Researcher: Which surface does our antibody Fv cover on its target, an MPN domain-containing protein from Bacillota?

Target sequence: MVHPRELFKEALRRSAASVICLHNHPSGDPAPSHEDIEVTKRLIECGHILGMEVLDHIIIGDRKFSSLKEQGYI

Starting antibody: VH: QVQLVQSGAEVKKPGASVKVSCKAFGYTFTDYLIHWVRQAPGQGLEWVGWIAPLVDLTNYAQKFQGRVTMTRDTSISTAYMELSRLRSDDTAVYYCARTLPYYRGRGGLAYWGQGTMVTVSS VL: DIQMTQSPSSVSASVGDRVTIACRASQSISSRLNWYQQRPGKAPQLLIYAASSLHSGVPSRFSGSGSGTDFTLTINSLQPEDFATYYCQQSYTNRYTFGGGTKLEIK

Predicted complex (target, then binder):
């Protein structure tokens, strides 16, 4: 599970103005889980507060990927 | 109406620590950053750092890294700044301030506390 | 960190005068530049944000301009309450920095 504080702590260390989140599914299926979607919405809220915009969340499967932004979740 | 109310003046000896509080009124405390800015007598404004109360995330000016700790208690809408190993050149008025909505990176400090004088002397 | 250089450090002027104050950033900060007024013994007050946007309640005789590295604050037709110290401040990075201040004194 991605923790907003740890993500943005790293973004601050790198002096980032925006972020794209990535993670993989060991199953190889890039379909987002309900938890993936909820965590991403929370990250977006934190990003608005911190001034570090979350541009997308990419889930990587076996030679394929899902973009939560392209799929309309965010 | 937005208001920031700070704790009272402090007199400290070199080597001590000080903890200044900033209580927020009139808005949702976790929706905005709280910045800390200090001003030594007769001097300009110096940014100390900020805290994001929602996630307890902080960012400090390099000069204060290792000596300053910013915390908050969301149940009472209060931010704190603690400065350790005080020396005489830490004598200053310490302000807390809240941004305009910082979405899109605006960052203007629209609301200020009344200031807390911290005097460090032997 | 980004250095902010204000000039002049002080200026003497009379009521009714027009004054300009300059602020230069050590690297481009786009338009992420804010201006503050501080009267003696008081907390600073926001005047201008985003280089040129007037904060609510600020008289229209104040205006800001510039982008990139060079910015100005202009005060038209000075009033007695305008004699104060003025600071610029960048909010482009996560570590804010202030200029050194410009003290505006009555002539």
């Amino acid at each position: 599970m991605v923790h907003p504080r740890e993500l943005f702590k790293e973004a601050l260390r790198r002096s980032a103005a925006s972020v794209i989140c990535l993670h993989n599914h060991p199953s190889g299926d890039p379909a987002p889980s309900h938890e993936d979607i909820e965590v991403t919405k929370r990250l977006i809220e934190c990003g608005h507060i911190l001034g570090m915009e979350v541009l997308d969340h990419i889930i990587i499967g076996d030679r394929k990927f899902s973009s939560l932004k392209e799929q309309g979740y965010i | 109406q937005v208001q920031l109310v700070q704790s009272g003046a402090e007199v400290k000896k070199p080597g001590a620590s000080v903890k200044v509080s900033c209580k927020a009124f009139g808005y949702t405390f976790t929706d905005y950053l709280i910045h800390w800015v200090r001003q030594a007598p007769g001097q300009g404004l110096e940014w100390v750092g900020w805290i994001a109360p929602l996630v307890d995330l902080t960012n400090y000016a390099q000069k204060f890294q290792g000596r300053v700790t910013m915390t908050r208690d969301t149940s009472i809408s209060t931010a704190y700044m603690e400065l350790s190993r005080l020396r005489s050149d830490d004598t200053a008025v310490y302000y807390c301030a809240r941004t305009l909505p910082y979405y899109r990176g605006r960052g203007g400090l629209a609301y200020w506390g009344q200031g807390t004088m911290v005097t460090v002397s032997s | 960190d980004i250095q902010m250089t204000q000039s002049p450090s002080s200026v003497s002027a009379s009521v009714g005068d027009r004054v300009t104050i300059a602020c230069r950033a050590s690297q481009s900060i786009s338009s992420r530049l804010n201006w503050y007024q501080q009267r003696p013994g008081k907390a600073p007050q926001l005047l201008i944000y985003a280089a040129s946007s007037l904060h609510s309640g600020v008289p229209s005789r104040f205006s800001g301009s510039g982008s990139g590295t060079d910015f100005t604050l202009t005060i038209n037709s000075l009033q007695p309450e305008d004699f104060a110290t003025y600071y610029c401040q960048q909010s482009y990075t996560n570590r804010y920095t202030f200029g050194g201040g410009t003290k505006l004194e009555i002539k």

Modeller: A mostly helical patch, where target Phe8, Leu12, Cys46, Ile49 and Leu50 lie among the charged Arg5, Lys9, Arg13, Arg42 and Glu45, with Gly51 and Met52 in a loop. Every structure and binding outcome here is computed, not measured. Numbering runs sequentially along each chain, without an antibody scheme, and each mutant is compared with the template, the best design so far.

Researcher: Start with heavy-chain Y102W/Y103E, in CDR-H3. Is that a predicted gain, loss, or wash?

Modeller: The starting antibody has no reliable pose, so its contacts are unknown. This is a loss, and the mutant cannot be placed either, leaving the effects of the larger ring and the added negative charge unresolved.

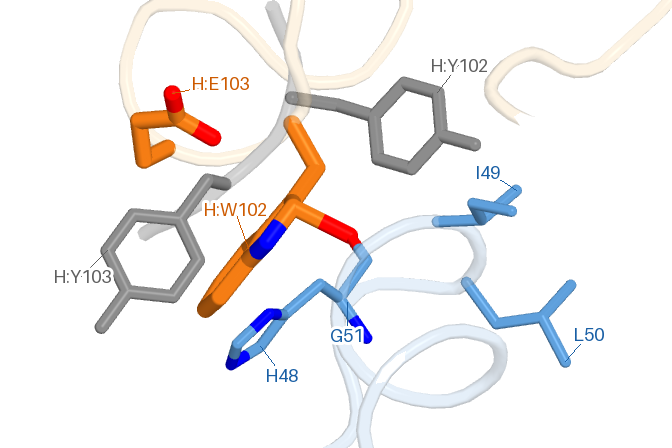
Heavy-chain Y102W/Y103E near target His48, Ile49, Leu50 and Gly51, with old side chains gray, new ones orange and target residues blue. These views use one predicted model apiece and draw its polar contacts as dashes; only those that persist from model to model count as bonds in the text.

Researcher: Sort heavy-chain W50M, in CDR-H2, by its prediction: stronger binder, weaker binder, or no change.

Modeller: Weaker binder, as modelled. A flexible side chain replaces a broad aromatic ring, but without a dependable pose I cannot tie that to a contact.

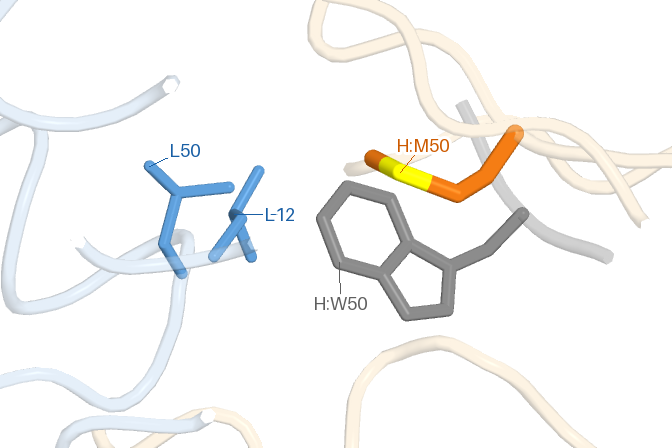
Heavy-chain W50M beside target Leu12 and Leu50.

Researcher: Relative to the template, is heavy-chain D56N, also in CDR-H2, expected to bind more tightly or more loosely?

Modeller: More loosely, by prediction. Asparagine keeps aspartate's shape and drops its charge, so the charge may matter, though the placement remains uncertain.

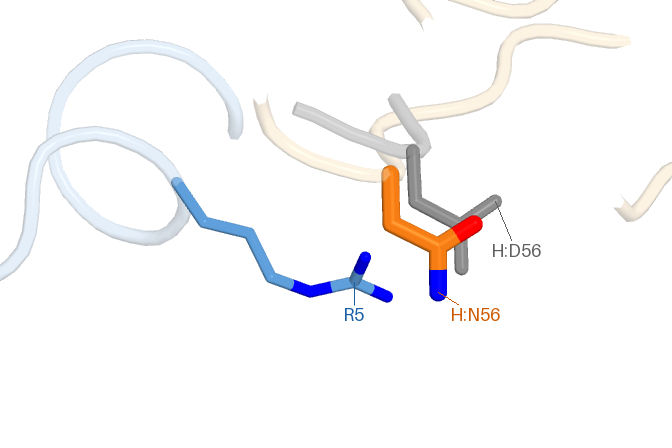
Heavy-chain D56N beside target Arg5.

Researcher: Quick check on heavy-chain T58L, in the same loop: gain, loss, or wash?

Modeller: A predicted loss. Leucine removes a hydroxyl and adds hydrophobic bulk, but there is no trustworthy structure to explain the result.

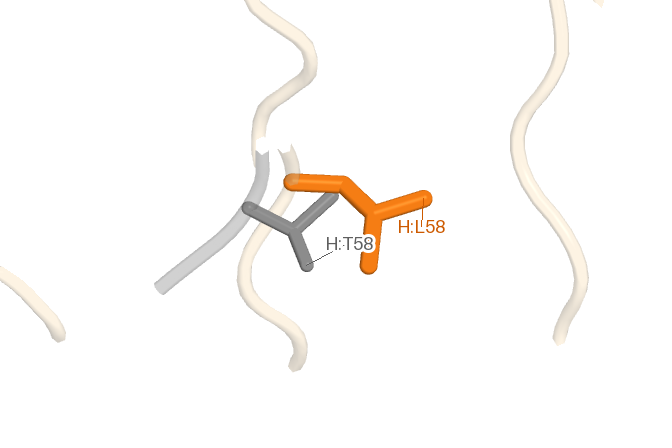
Heavy-chain T58L, with no target residue near enough to draw.

Researcher: Which bin takes heavy-chain L33G, in CDR-H1: stronger, weaker, or unchanged?

Modeller: Weaker predicted binding, again with no settled pose. Glycine removes the side chain and frees the backbone, and either could be costly.

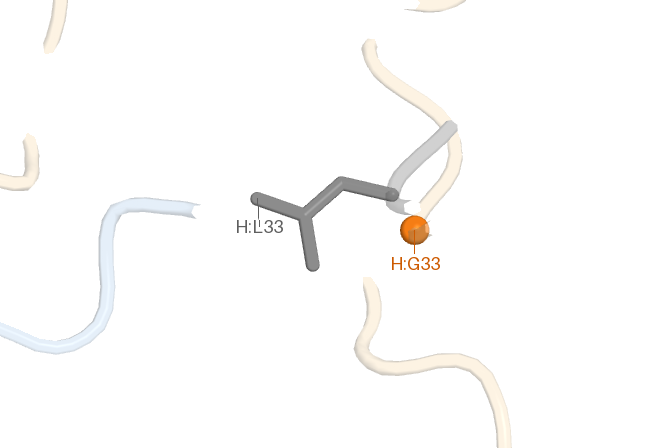
Heavy-chain L33G, with the old binder laid onto the new pose and no target residue close enough to draw.

Researcher: Is heavy-chain A52N/L57I/Y102R, spanning CDR-H2 and CDR-H3, tighter or looser?

Modeller: Looser, as computed. An amide, a shifted branch and a positive charge arrive together in an uncertain pose, so none can be singled out. The starting antibody remains the template.

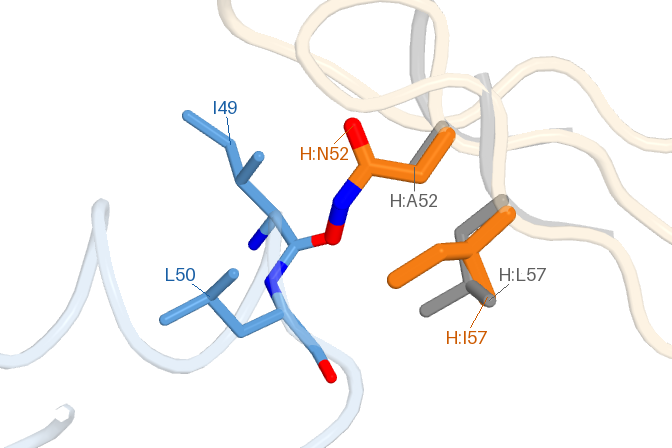
Heavy-chain A52N/L57I near target Ile49 and Leu50, with the old binder laid onto the new pose.

Researcher: Light-chain N94H, in CDR-L3: gain, loss, or wash?

Modeller: A predicted gain, and this becomes the template. The complex now has a credible pose, where light-chain His94 rests against target Leu12 and Met52 and hydrogen-bonds to the backbone of target Leu50. The ring probably suits this spot because it offers both a packing face and a polar nitrogen.

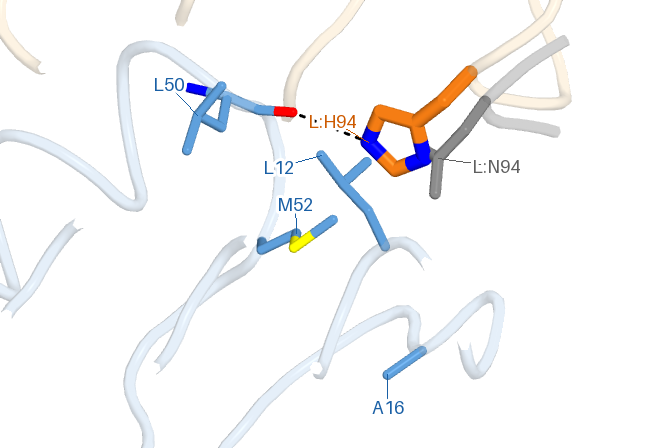
Light-chain N94H among target Leu12, Ala16, Leu50 and Met52.

Researcher: Take heavy-chain D31K/A52L. Asp31, in CDR-H1, sits near the like charge of target Glu45, and Ala52 only grazes target Leu50. Stronger, weaker, or no change?

Modeller: Much stronger in the prediction, and both mutations carry forward. Heavy-chain Lys31 forms a salt bridge with target Glu45, while heavy-chain Leu52 fits against target Cys46, Ile49 and Leu50. Heavy-chain Leu54 and Val55 also reach target Arg42, and heavy-chain Leu57 trades target Leu50 for Arg5. Turning repulsion into attraction and filling a hydrophobic gap could both help, but their shares cannot be separated.

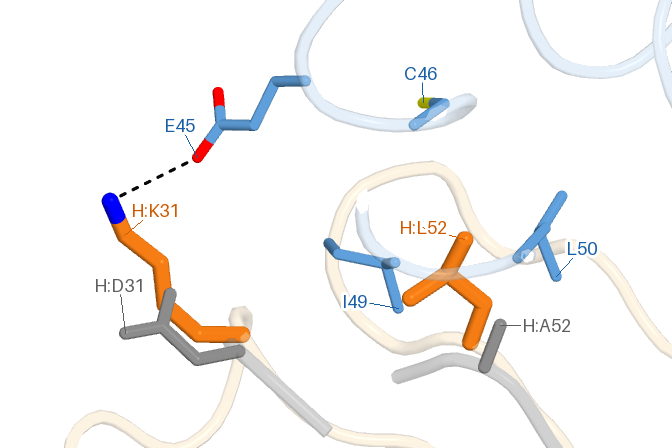
Heavy-chain D31K/A52L near target Glu45, Cys46, Ile49 and Leu50.

Researcher: Consider heavy-chain V55I/D56Q/L57Y. Val55 touches target Arg5, Arg42 and Cys46, Asp56 forms a salt bridge with target Arg5, and Leu57 lies along target Arg5, Phe8, Lys9 and Leu12. Tighter or looser?

Modeller: Far looser, as modelled, so the template stays. Heavy-chain Ile55 touches target Pro4 and Cys46, and heavy-chain Gln56 holds no lasting contact. Heavy-chain Tyr57 keeps target Arg5 and Leu12 and hydrogen-bonds to the backbone of target Lys9, while light-chain His94 loses target Met52. The missing salt bridge and the bulky tyrosine are both plausible causes.

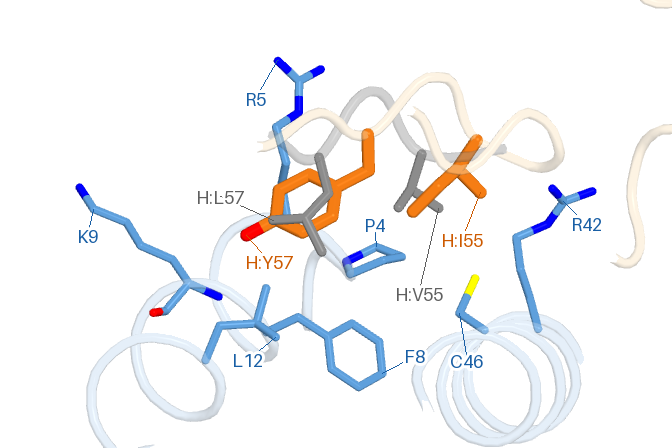
Heavy-chain V55I/L57Y near target Pro4, Arg5, Phe8, Lys9, Leu12 and Cys46.

Researcher: Now heavy-chain V55I/N59W with light-chain T93N. Heavy-chain Val55 has those same contacts, heavy-chain Asn59 just brushes target Leu12, and light-chain Thr93 has no stable target partner. Gain, loss, or wash?

Modeller: A computed gain, and all three enter the template. Heavy-chain Ile55 keeps valine's contacts and adds target Pro4, and heavy-chain Trp59 spreads over target Lys9, Leu12 and Arg13. Heavy-chain Thr58 gains a backbone hydrogen bond with target Lys9, although heavy-chain Leu57 loses target Phe8. Light-chain Asn93 stays unengaged. Broader packing is the likely benefit, since tryptophan can lie along the carbon stems of lysine and arginine, but no mutation is isolated.

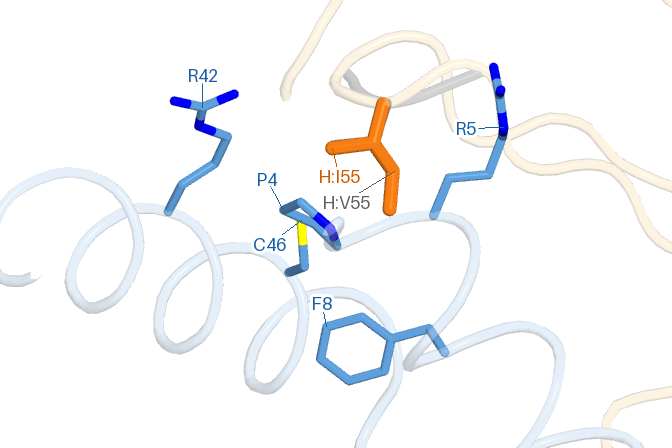
Heavy-chain V55I among target Pro4, Arg5, Phe8, Arg42 and Cys46.

Researcher: Sort heavy-chain L52A/I55F. Leu52 now contacts target Ile49 and Leu50, and Ile55 contacts target Pro4, Arg5, Arg42 and Cys46. Stronger, weaker, or unchanged?

Modeller: Far weaker predicted binding. Heavy-chain Ala52 scarcely reaches leucine's partners, and heavy-chain Phe55 exchanges target Arg42 for Phe8 and Leu50. Heavy-chain Arg106 picks up target Gly51, but the salt bridge to target Arg5 disappears, and heavy-chain Thr58 and Trp59 let go of target Lys9. Shrinking one side chain while enlarging another probably reseats the loop.

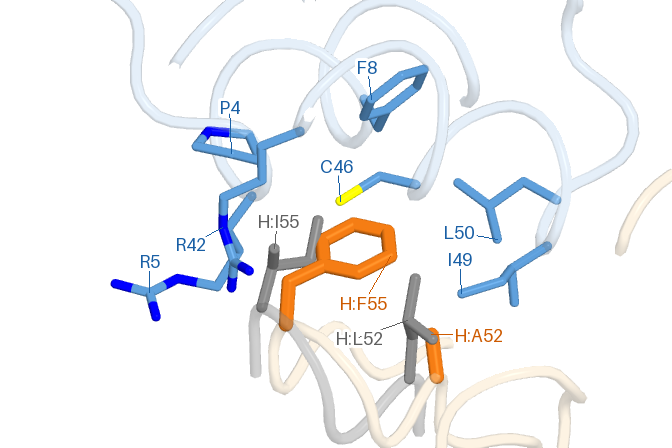
Heavy-chain L52A/I55F near target Pro4, Arg5, Phe8, Cys46, Ile49 and Leu50.

Researcher: And heavy-chain I55F alone, from the same template and contacts: tighter or looser?

Modeller: Far looser, by prediction. The ring touches target Pro4, Arg42 and Cys46, but heavy-chain Asp56 again loses its salt bridge. Heavy-chain Leu52 comes off target Leu50, and heavy-chain Leu54 off target Glu45. Phenylalanine seems too bulky to fit without displacing its neighbours.

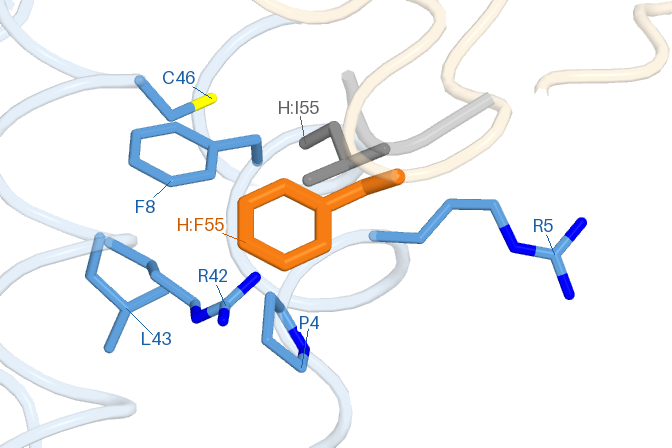
Heavy-chain I55F among target Pro4, Arg5, Phe8, Arg42, Leu43 and Cys46.

Researcher: Check heavy-chain L33V/L57M/Y102N. Leu33 meets target Ile49, Leu57 meets target Arg5, Lys9 and Leu12, and Tyr102 covers target Ile49 and Gly51. Gain, loss, or wash?

Modeller: A large predicted loss. Heavy-chain Met57 keeps leucine's partners and adds target Phe8, but heavy-chain Val33 and Asn102 only skim the surface, and light-chain His94 loses target Met52. Thinner packing around target Ile49 may be responsible, though the methionine cannot be cleared.

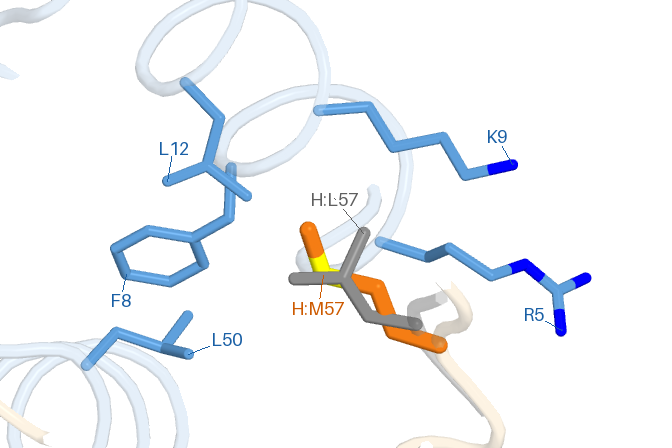
Heavy-chain L57M near target Arg5, Phe8, Lys9, Leu12 and Leu50.

Researcher: Heavy-chain L33A changes only that leucine against target Ile49. Stronger, weaker, or no change?

Modeller: Weaker, as computed. Alanine makes no persistent target contact, and the other contacts hold. Together with the glycine mutant, this suggests the position needs leucine's hydrophobic reach.

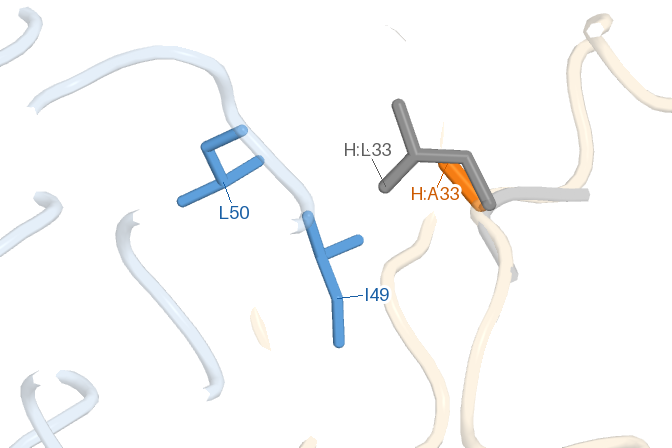
Heavy-chain L33A beside target Ile49 and Leu50.

Researcher: Take heavy-chain W50M/L54N, where Trp50 lies against target Leu12 and Leu50, and Leu54 against target Glu45. Tighter or looser than the template?

Modeller: Much looser in the model. Heavy-chain Met50 hardly meets target Leu12, heavy-chain Asn54 makes only glancing contacts around target Glu45, and heavy-chain Ile55 loses target Arg5. Both mutations give up nonpolar surface, the probable cost. W50M alone is also unfavorable in the starting antibody, but its share here is unknown.

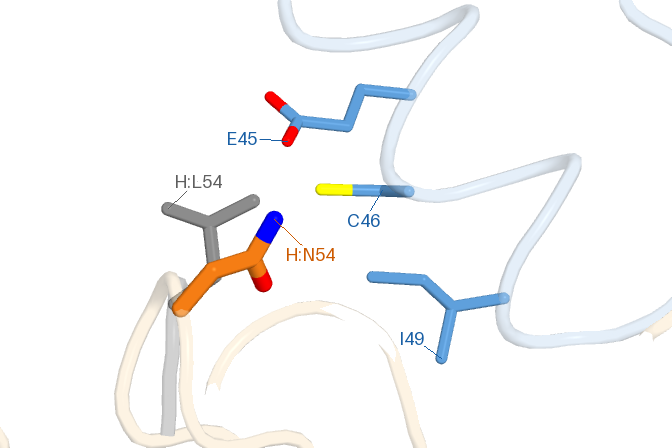
Heavy-chain L54N beside target Glu45, Cys46 and Ile49.

Researcher: Heavy-chain L57K replaces the leucine lying on target Arg5, Lys9 and Leu12. Gain, loss, or wash?

Modeller: A large computed loss, and the antibody can no longer be placed reliably. I infer that a positive charge is repelled by target Arg5 and Lys9 and covers target Leu12 poorly.

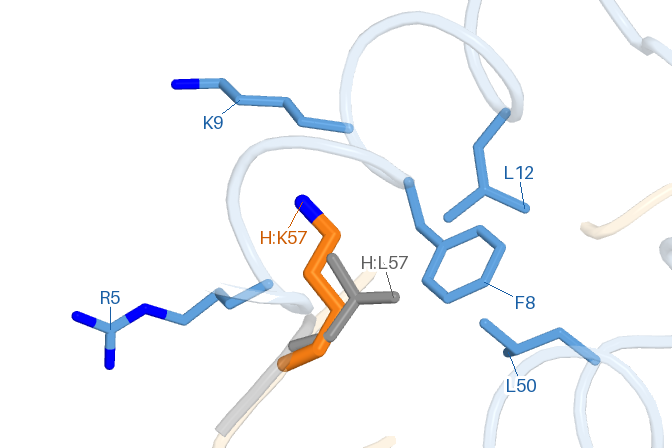
Heavy-chain L57K near target Arg5, Phe8, Lys9, Leu12 and Leu50.

Researcher: Sort heavy-chain L52W/W59Q/Y102H. Leu52 touches target Ile49 and Leu50, Trp59 spans target Lys9, Leu12 and Arg13, and Tyr102 covers target Ile49 and Gly51. Stronger, weaker, or unchanged?

Modeller: Far weaker, by prediction. Heavy-chain Trp52 contacts target Cys46, Ile49 and Leu50, but heavy-chain Gln59 merely brushes target Leu12, and heavy-chain His102 has no steady partner. Heavy-chain Ile55 and Asp56 gain backbone hydrogen bonds with target Arg5, while heavy-chain Lys31 and Leu54 lose target Glu45. Crowding by the new tryptophan and lost aromatic packing elsewhere may both contribute.

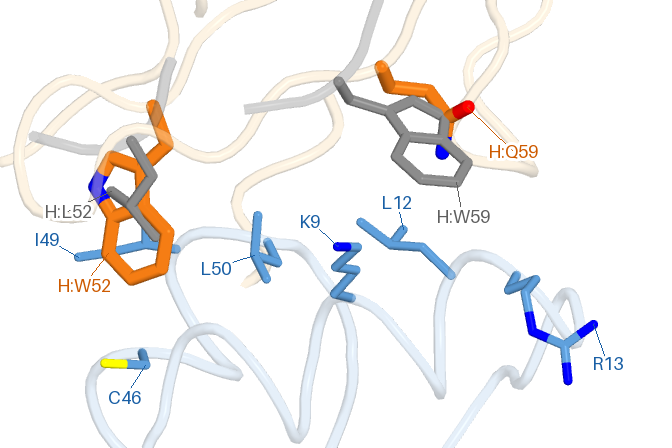
Heavy-chain L52W/W59Q near target Lys9, Leu12, Arg13, Cys46, Ile49 and Leu50.

Researcher: Which design ranks best overall?

Modeller: The one with heavy-chain D31K/A52L/V55I/N59W and light-chain T93N/N94H. It is predicted to bind far better than the start, with moderate confidence in its interface.

Its sequence: VH: QVQLVQSGAEVKKPGASVKVSCKAFGYTFTKYLIHWVRQAPGQGLEWVGWILPLIDLTWYAQKFQGRVTMTRDTSISTAYMELSRLRSDDTAVYYCARTLPYYRGRGGLAYWGQGTMVTVSS VL: DIQMTQSPSSVSASVGDRVTIACRASQSISSRLNWYQQRPGKAPQLLIYAASSLHSGVPSRFSGSGSGTDFTLTINSLQPEDFATYYCQQSYNHRYTFGGGTKLEIK

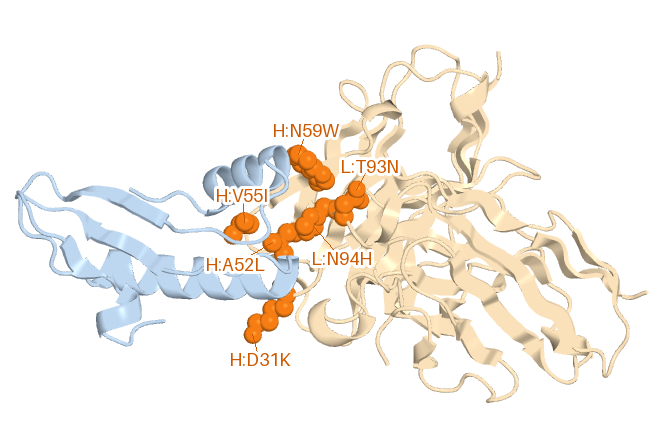
The whole final complex, with the target pale blue, the binder pale orange and side chains that differ from the start as orange spheres.

Researcher: What does this target want from a binder?

Modeller: The predictions favor close-fitting hydrophobic cover over target Leu12, Cys46, Ile49 and Leu50, supplied mostly by CDR-H2. That means aliphatic side chains at heavy-chain Leu33, Leu52, Leu54, Ile55 and Leu57, and broad rings at heavy-chain Trp50, Trp59 and Tyr102. Light-chain His94 adds packing and a hydrogen bond to the target backbone. Around this core, they favor complementary charges: heavy-chain Lys31 for target Glu45, and heavy-chain Asp56 for target Arg5. Several of these preferences rest on combined mutations, so they are less certain individually.

They disfavor a positive charge at heavy-chain position 57, a bulky ring at heavy-chain position 55, neutralizing heavy-chain Asp56, and shortening the side chains that cover target Leu12, Ile49 and Leu50.